The target is a HAD-IA family hydrolase from Actinomycetes.

Target sequence: MTIPGRAFDAVLSDLDNVIRFYDMAELEQREAEAGLPPGSTAEVAFAPENDMPLMRGEITKERWVETIARGLAGRVPLERGRELGNVLAETKFWADETVVGLLRDARAAGLPVLLVTNATPWLADDLALLGLTGEDGLFDAVLSSADLGVTKPDPRIYREAVRRAGVAADRCLFVDDRRENVDAAVALGMRGLLYREPADLAAVLAPVVYPRSA

Starting minibinder sequence: SKAEEYKELFREKLEQMPGANYIEEILEDVDFEKIVEELEGLSEEEIDEKIREAALKSLYRHLIH

Backbone model:
């Protein structure tokens, strides 16, 4: 049953730091063995000049690993940098079951749920590993930066997401952990949620998903 | 206050990590009053380990787009 005056009619969600989290333990162990502080590989890998070409679908995993190795070469031998880059690229991840549950409840209540993410070209494989695709899939559509060739906060990815959601921008809840991405959605008329923890999402969804029965 | 003590310990951990340029941005994102509550009753050694883990988690969160 829908309630007149519902605050929004669709949910557009980020992936990383909202739904998906990485297990960095093996990488940290390998960094220690190589004499590097924890986080050394990630800092090189996620530097915008190294990361954004991957997020736009312009380079391969192998090219990205080579870039990581070169960035570490002043501190470890090139071969060790390649090993660390591969460990990072193969890092295990998991989905926050609480967040997944909240989004499934929203979808069951009739709200389209879309993924809008800056992601690697192999996002589809990752979503399958998380159990989020197929008949029991979570998303009515997936907007990936690598497929579109543009990243958040570029307006083009937001406009395509709104088009696929099938509702007006001012009826979309946009959920992201980064201020600049949320601000870009709000500038296009959406309702923004700056995500920090599952309770933030639960609070915003509760009136829409679990309306009072009186 | 305990929150200020833990903020300074958190800063010290970040200084040992590759995120030196981001330290103040990371610290602004952390609710140290909540950390004080979460660490209540733990030994000094346990507190030190937990703050190191939290600092590293905050660094990854900052780095991952």
């Amino acid at each position: 049953m829908t309630i007149p005056g519902r605050a929004f009619d669709a949910v557009l969600s980020d992936l990383d730091n909202v739904i998906r989290f990485y297990d960095m333990a093996e990488l940290e162990q390998r960094e220690a063995e190589a004499g590097l502080p924890p986080g050394s590989t990630a800092e090189v890998a996620f530097a915008p000049e190294n990361d954004m070409p991957l997020m736009r679908g312009e380079i391969t995993k192998e090219r990205w690993v080579e870039t990581i190795a070169r960035g570490l070469a002043g501190r470890v031998p090139l071969e060790r940098g390649r090993e660390l880059g591969n460990v990072l690229a193969e890092t295990k991840f998991w989905a926050d079951e609480t967040v997944v549950g909240l989004l499934r409840d929203a979808r069951a209540a009739g709200l389209p749920v879309l993924l809008v993410t800056n992601a690697t070209p192999w996002l589809a494989d990752d979503l399958a590993l998380l159990g989020l695709t197929g008949e029991d899939g979570l998303f009515d559509a997936v907007l990936s930066s690598a497929d579109l060739g543009v990243t958040k906060p570029d307006p083009r990815i937001y406009r395509e997401a709104v088009r696929r959601a099938g509702v007006a921008a001012d009826r979309c809840l946009f959920v992201d952990d980064r201020r600049e991405n949320v601000d870009a959605a709000v500038a296009l008329g959406m309702r923004g949620l700056l995500y920090r923890e599952p309770a933030d999402l639960a609070a915003v969804l509760a009136p829409v998903v679990y309306p009072r029965s009186a | 206050s305990k929150a200020e003590e833990y903020k300074e310990l958190f800063r010290e951990k970040l200084e040992q990590m590759p995120g030196a340029n981001y330290i103040e941005e990371i610290l602004e994102d952390v609710d140290f009053e909540k950390i004080v509550e979460e660490l209540e009753g733990l030994s000094e050694e346990e507190i030190d380990e937990k703050i190191r883990e939290a600092a590293l988690k905050s660094l990854y969160r900052h780095l991952i787009h």

Every structure and every verdict on binding here comes from computational prediction, and none from measurement.

The first step combines A20G and H62L in the binder, and computed binding is essentially unchanged. Position 20, in helix 2, has no lasting contact with the target as either residue. Position 62, in helix 4, hydrogen bonds to target R178 through its backbone, which leucine can do just as histidine does. Neither edit is kept.

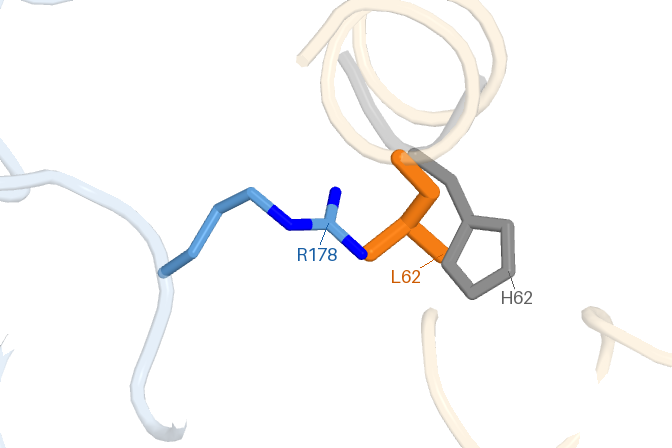
H62L beside target R178, with the old side chain in gray, the new one in orange and the target's residues in blue. These views use one predicted model apiece and draw its polar contacts as dashes; the text counts only contacts that most of the models share.

The edit G19N gives a poorer predicted binder and is dropped. The glycine, in a binder loop, has no steady partner, whereas asparagine grazes target E43. Binder R61 also gains a hydrogen bond to the backbone of target Y195. These additions do not explain the decline, but the loop may need a backbone shape that glycine adopts more easily.

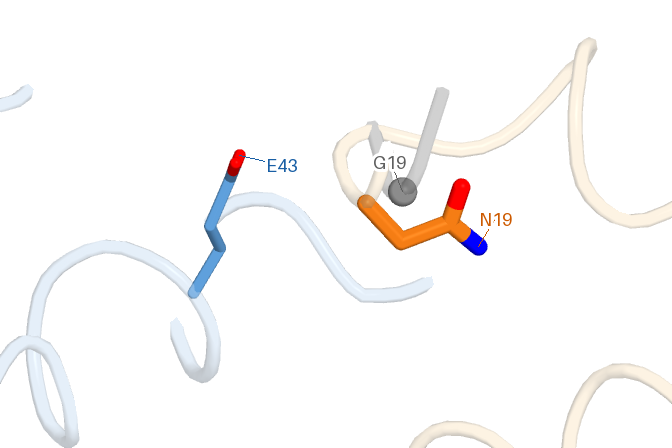
G19N with target E43.

With Y60F and L63F together, both in helix 4, the design scores far below the parent sequence, which stays in place. Binder Y60 lies against target M24, E28, G39 and A42 and hydrogen bonds to E28. Phenylalanine lacks the hydroxyl for that bond, and its contacts move to target Y22, M24, A42 and L88. At binder position 63, the larger ring keeps leucine's partners, target A42, E43 and F46. The lost hydrogen bond is a plausible cost, though this step cannot separate the edits.

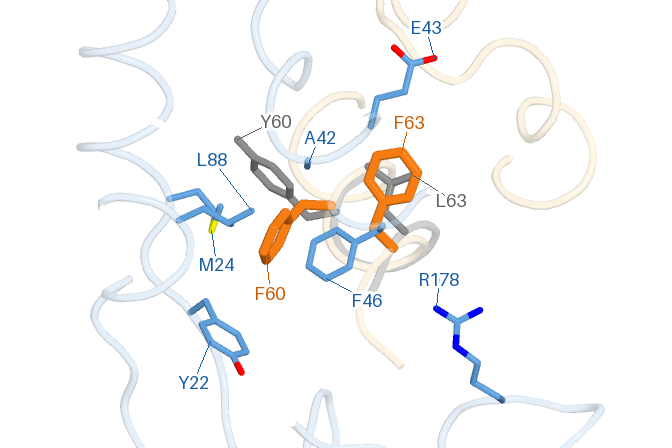
Y60F and L63F among target Y22, M24, A42, E43, F46, L88 and R178.

The pair M17I and L63R is predicted to destabilize the complex severely and is discarded. Binder M17, in the loop, only brushes target P38, and isoleucine loses that touch. Arginine at position 63 retains target F46 but gives up A42 and E43, and it brings a positive charge near target R178. The binder shifts, and its P18 leaves target G39, S40 and E43. New contacts, including binder L59 with target E43, do not compensate. Charge repulsion at a site suited to leucine is a likely contributor.

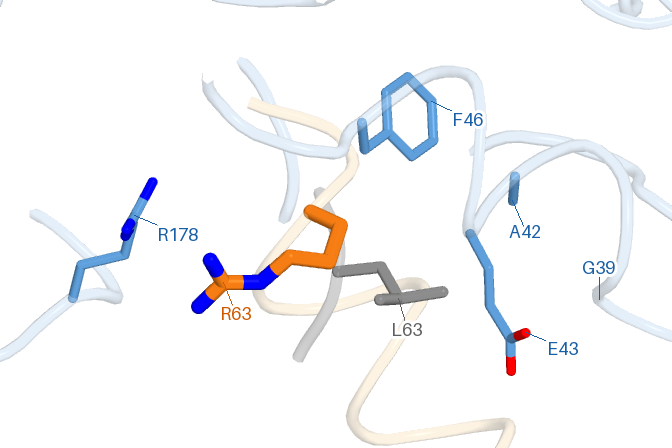
L63R with target G39, A42, E43, F46 and R178.

Next comes D29S, which scores level with the parent sequence and is not adopted. Binder D29, in helix 2, forms a salt bridge with target R196, while serine makes no stable contact. The bridge therefore seems dispensable, as is common when water competes for both charges.

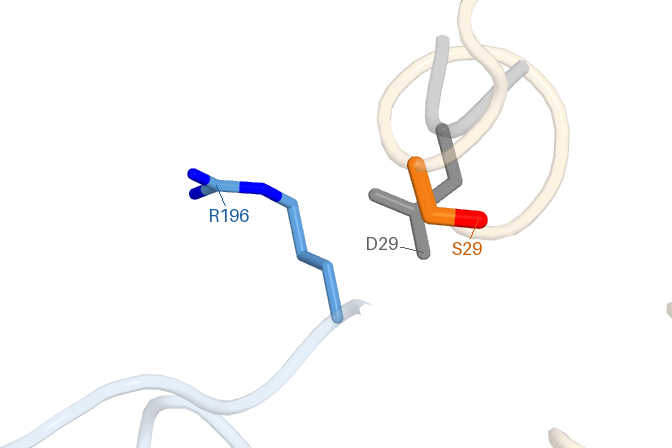
D29S with target R196.

When D29T is paired with Y60L, computed binding goes down sharply, so both are left behind. Threonine trades the salt bridge for a faint contact with target R196. Leucine at position 60 holds only target M24, losing tyrosine's hydrogen bond and its packing against E28, G39 and A42. Binder I64 also loses target D16, although binder R52 gains a salt bridge to target E28 and binder M17 settles against target P38. Since serine is tolerated at position 29, the missing tyrosine is the stronger suspect.

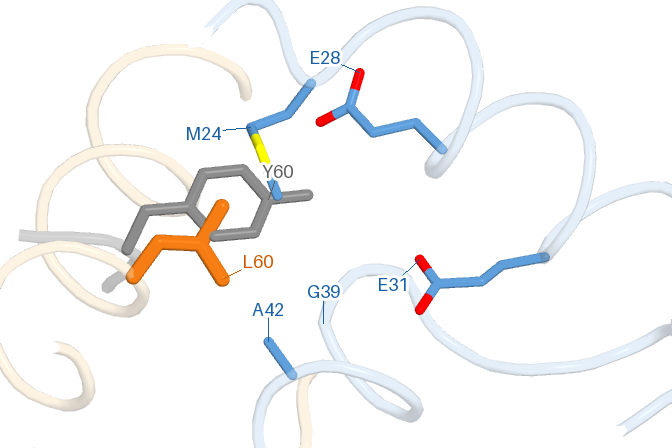
Y60L with target M24, E28, E31, G39 and A42.

The edit I35L makes no appreciable difference to predicted binding and is not retained. It exchanges similar hydrophobic side chains in helix 3, and neither engages the target.

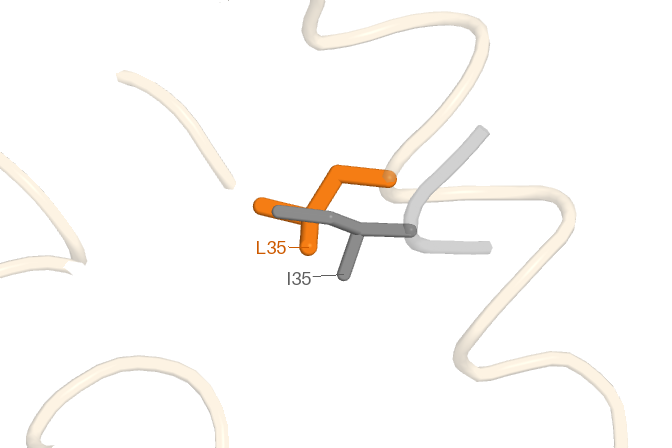
I35L, with no target residue near enough to be drawn.

Combining D29I with K34R yields a design predicted to bind about as well as the parent sequence, which is again unchanged. Isoleucine removes the bridge to target R196, once more without evident cost. In helix 3, arginine preserves both the positive charge of binder K34 and its salt bridge to target E197.

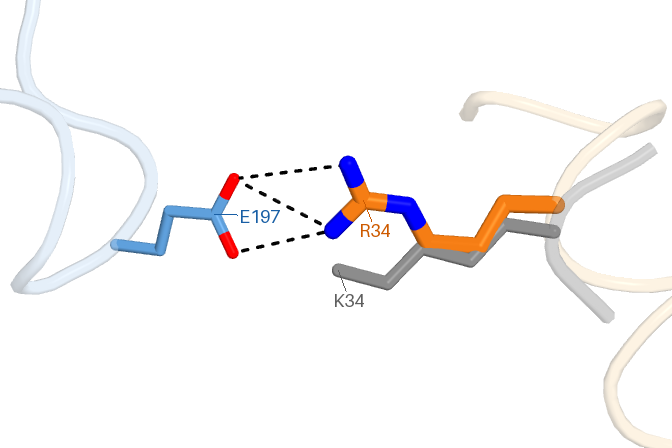
K34R with target E197.

With N21K, the design is a better predicted binder and becomes the parent sequence. Neither asparagine nor lysine at this helix 2 position makes a steady contact with the target, so direct contacts do not account for the gain. Lysine might favor the helix or provide long-range attraction to acidic target residues.

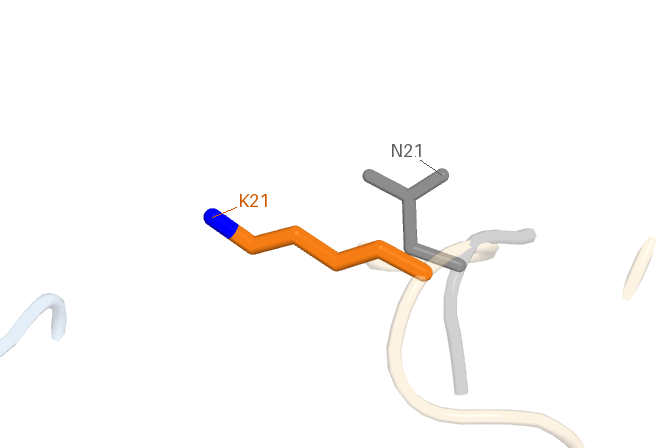
N21K, with no target residue within drawing range.

Tried again, now alongside K21, G19N is predicted to bind worse and is set aside. Here the glycine lightly touches target E43, and asparagine packs against it more fully. Binder L63 meanwhile loses its own contact with E43, while binder I64 gains a backbone hydrogen bond to target N17. The contacts differ from the earlier attempt but the outcome repeats, suggesting that the loop itself prefers glycine.

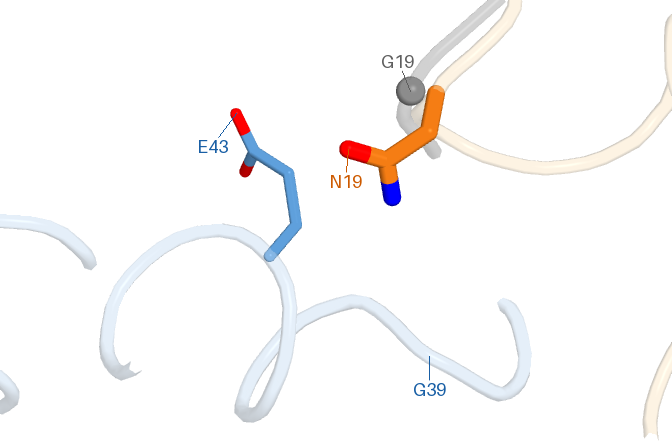
G19N with target G39 and E43.

The step joining L56V and I64M scores well below the parent sequence, a large loss, and is rejected. Valine at position 56, in helix 4, keeps leucine's contact with target P38. Binder I64, just past that helix, rests on target D16, Y22 and F46, whereas the longer methionine leaves D16 and reaches M24 and L88. Binder Y60 swaps its hydrogen bond from target E28 to E31, binder R52 pairs with E28, and binder L63 loses target F46. Either edit could be responsible, but even conservative hydrophobic swaps appear able to unsettle the neighboring side chains.

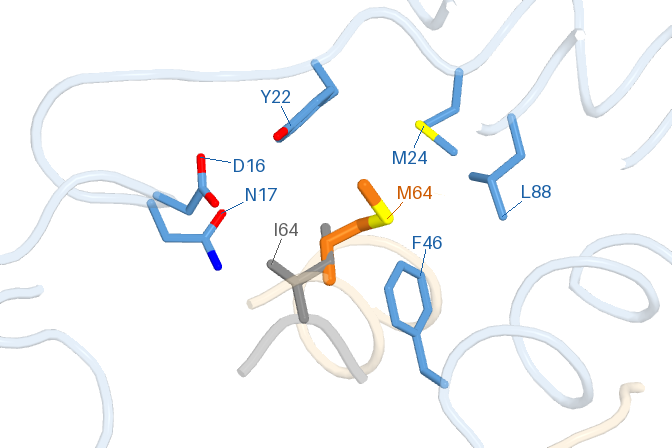
I64M with target D16, N17, Y22, M24, F46 and L88.

Together, P18S and L63H make a much poorer predicted binder and are not carried forward. Binder P18 sits against target P37, G39, S40 and E43, and serine holds none of them. The more polar histidine at position 63 keeps only target F46. The binder repositions, with its L59 moving onto target A42 and E43. Its salt bridges to target R196 and E197 break, and its Y60 no longer packs against target E28. As with arginine, a polar residue at position 63 accompanies a shifted binder, although the loop edit may share the blame.

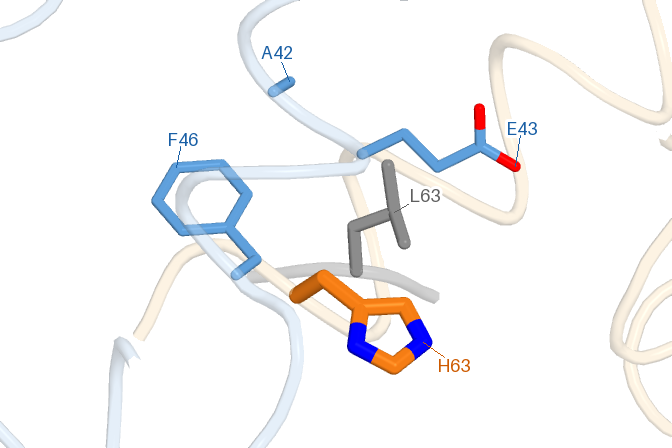
L63H with target A42, E43 and F46.

On its own, I64K is predicted to destabilize the complex, so isoleucine stays. Lysine keeps target D16 and F46, adding a salt bridge to D16 and a backbone hydrogen bond to target R178. However, it loses target Y22, and binder R61 loses its backbone hydrogen bond to target N17. The new charge pair apparently cannot repay the lost packing and the cost of drawing charged groups out of water.

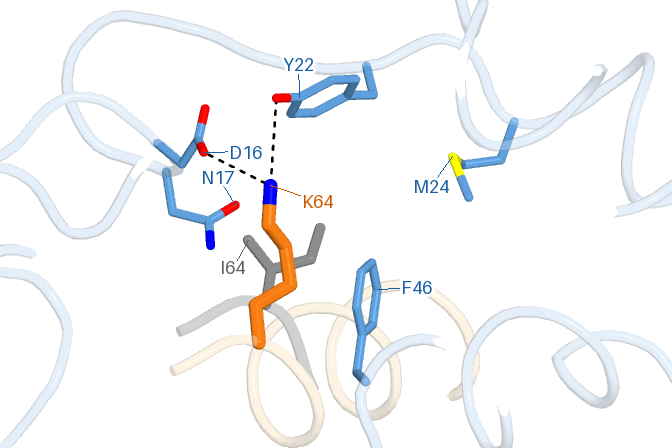
I64K with target D16, N17, Y22, M24 and F46.

Computed binding also goes down with L63F alone, and leucine is retained. Phenylalanine touches the same target residues, A42, E43 and F46. The design even gains a backbone hydrogen bond from binder G19 to target E43 and a salt bridge from binder R61 to target D177. These contacts do not explain the loss, though the rigid ring may fit less comfortably. The drop is smaller than when Y60F accompanied it, hinting that removing the hydroxyl carried its own cost.

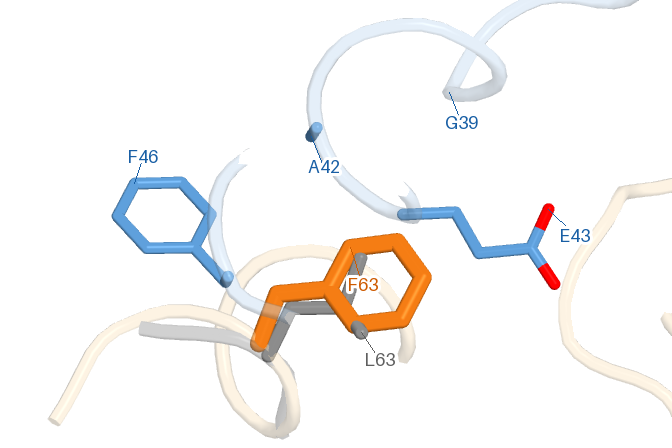
L63F with target G39, A42, E43 and F46.

The combination of Q16K and P18G is predicted to bind better and becomes the parent sequence. At the end of helix 1, glutamine skims target P37, and lysine skims both P37 and P38. Glycine gives up proline's packing against target P37, G39, S40 and E43 but forms a backbone-to-backbone hydrogen bond with target P38. Binder G19 also gains a backbone hydrogen bond to target E43. Glycine has the amide hydrogen that proline lacks, and its flexibility may let the loop lie closer, but neither edit is tested alone.

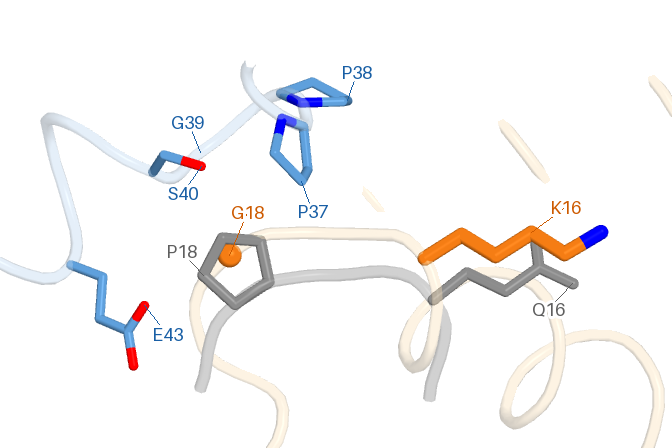
P18G and Q16K with target P37, P38, G39, S40 and E43.

The best design overall carries Q16K, P18G and N21K. It is predicted to bind far better than the starting design, and its interface is modelled with confidence.

Final sequence: SKAEEYKELFREKLEKMGGAKYIEEILEDVDFEKIVEELEGLSEEEIDEKIREAALKSLYRHLIH

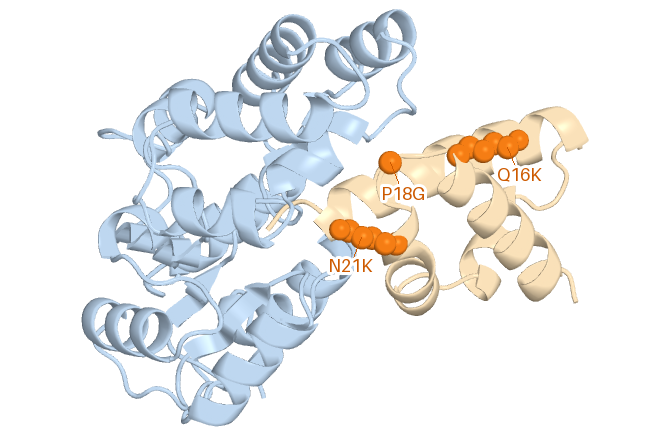
The whole final complex, with the target in pale blue, the binder in pale orange and the side chains that differ from the start as orange spheres.

The predictions favor a binder anchored by helix 4 and its short tail. Position 60 suits tyrosine, which packs against target M24, E28 and A42 and hydrogen bonds to E28. Position 63 suits leucine, against target A42, E43 and F46, and position 64 suits isoleucine, against target D16, Y22 and F46. Designs with a polar, charged or aromatic residue at 63, lysine or methionine at 64, or no tyrosine at 60 all score lower, though many carry a second edit.

Around this core, the favored design keeps binder L56 on target P38, binder R61 at target N17 and D177, the backbone of binder H62 at target R178, and binder H65 at target D51, M52 and R178. In the loop, the predictions favor glycines at 18 and 19, whose backbones bond to target P38 and E43, with lysines nearby at 16 and 21, and they disfavor asparagine at 19. Either lysine or arginine at binder position 34 pairs with target E197, while the salt bridge from position 29 appears optional. Above all, they favor preserving the fit at positions 60, 63 and 64 over adding charge pairs that disturb it.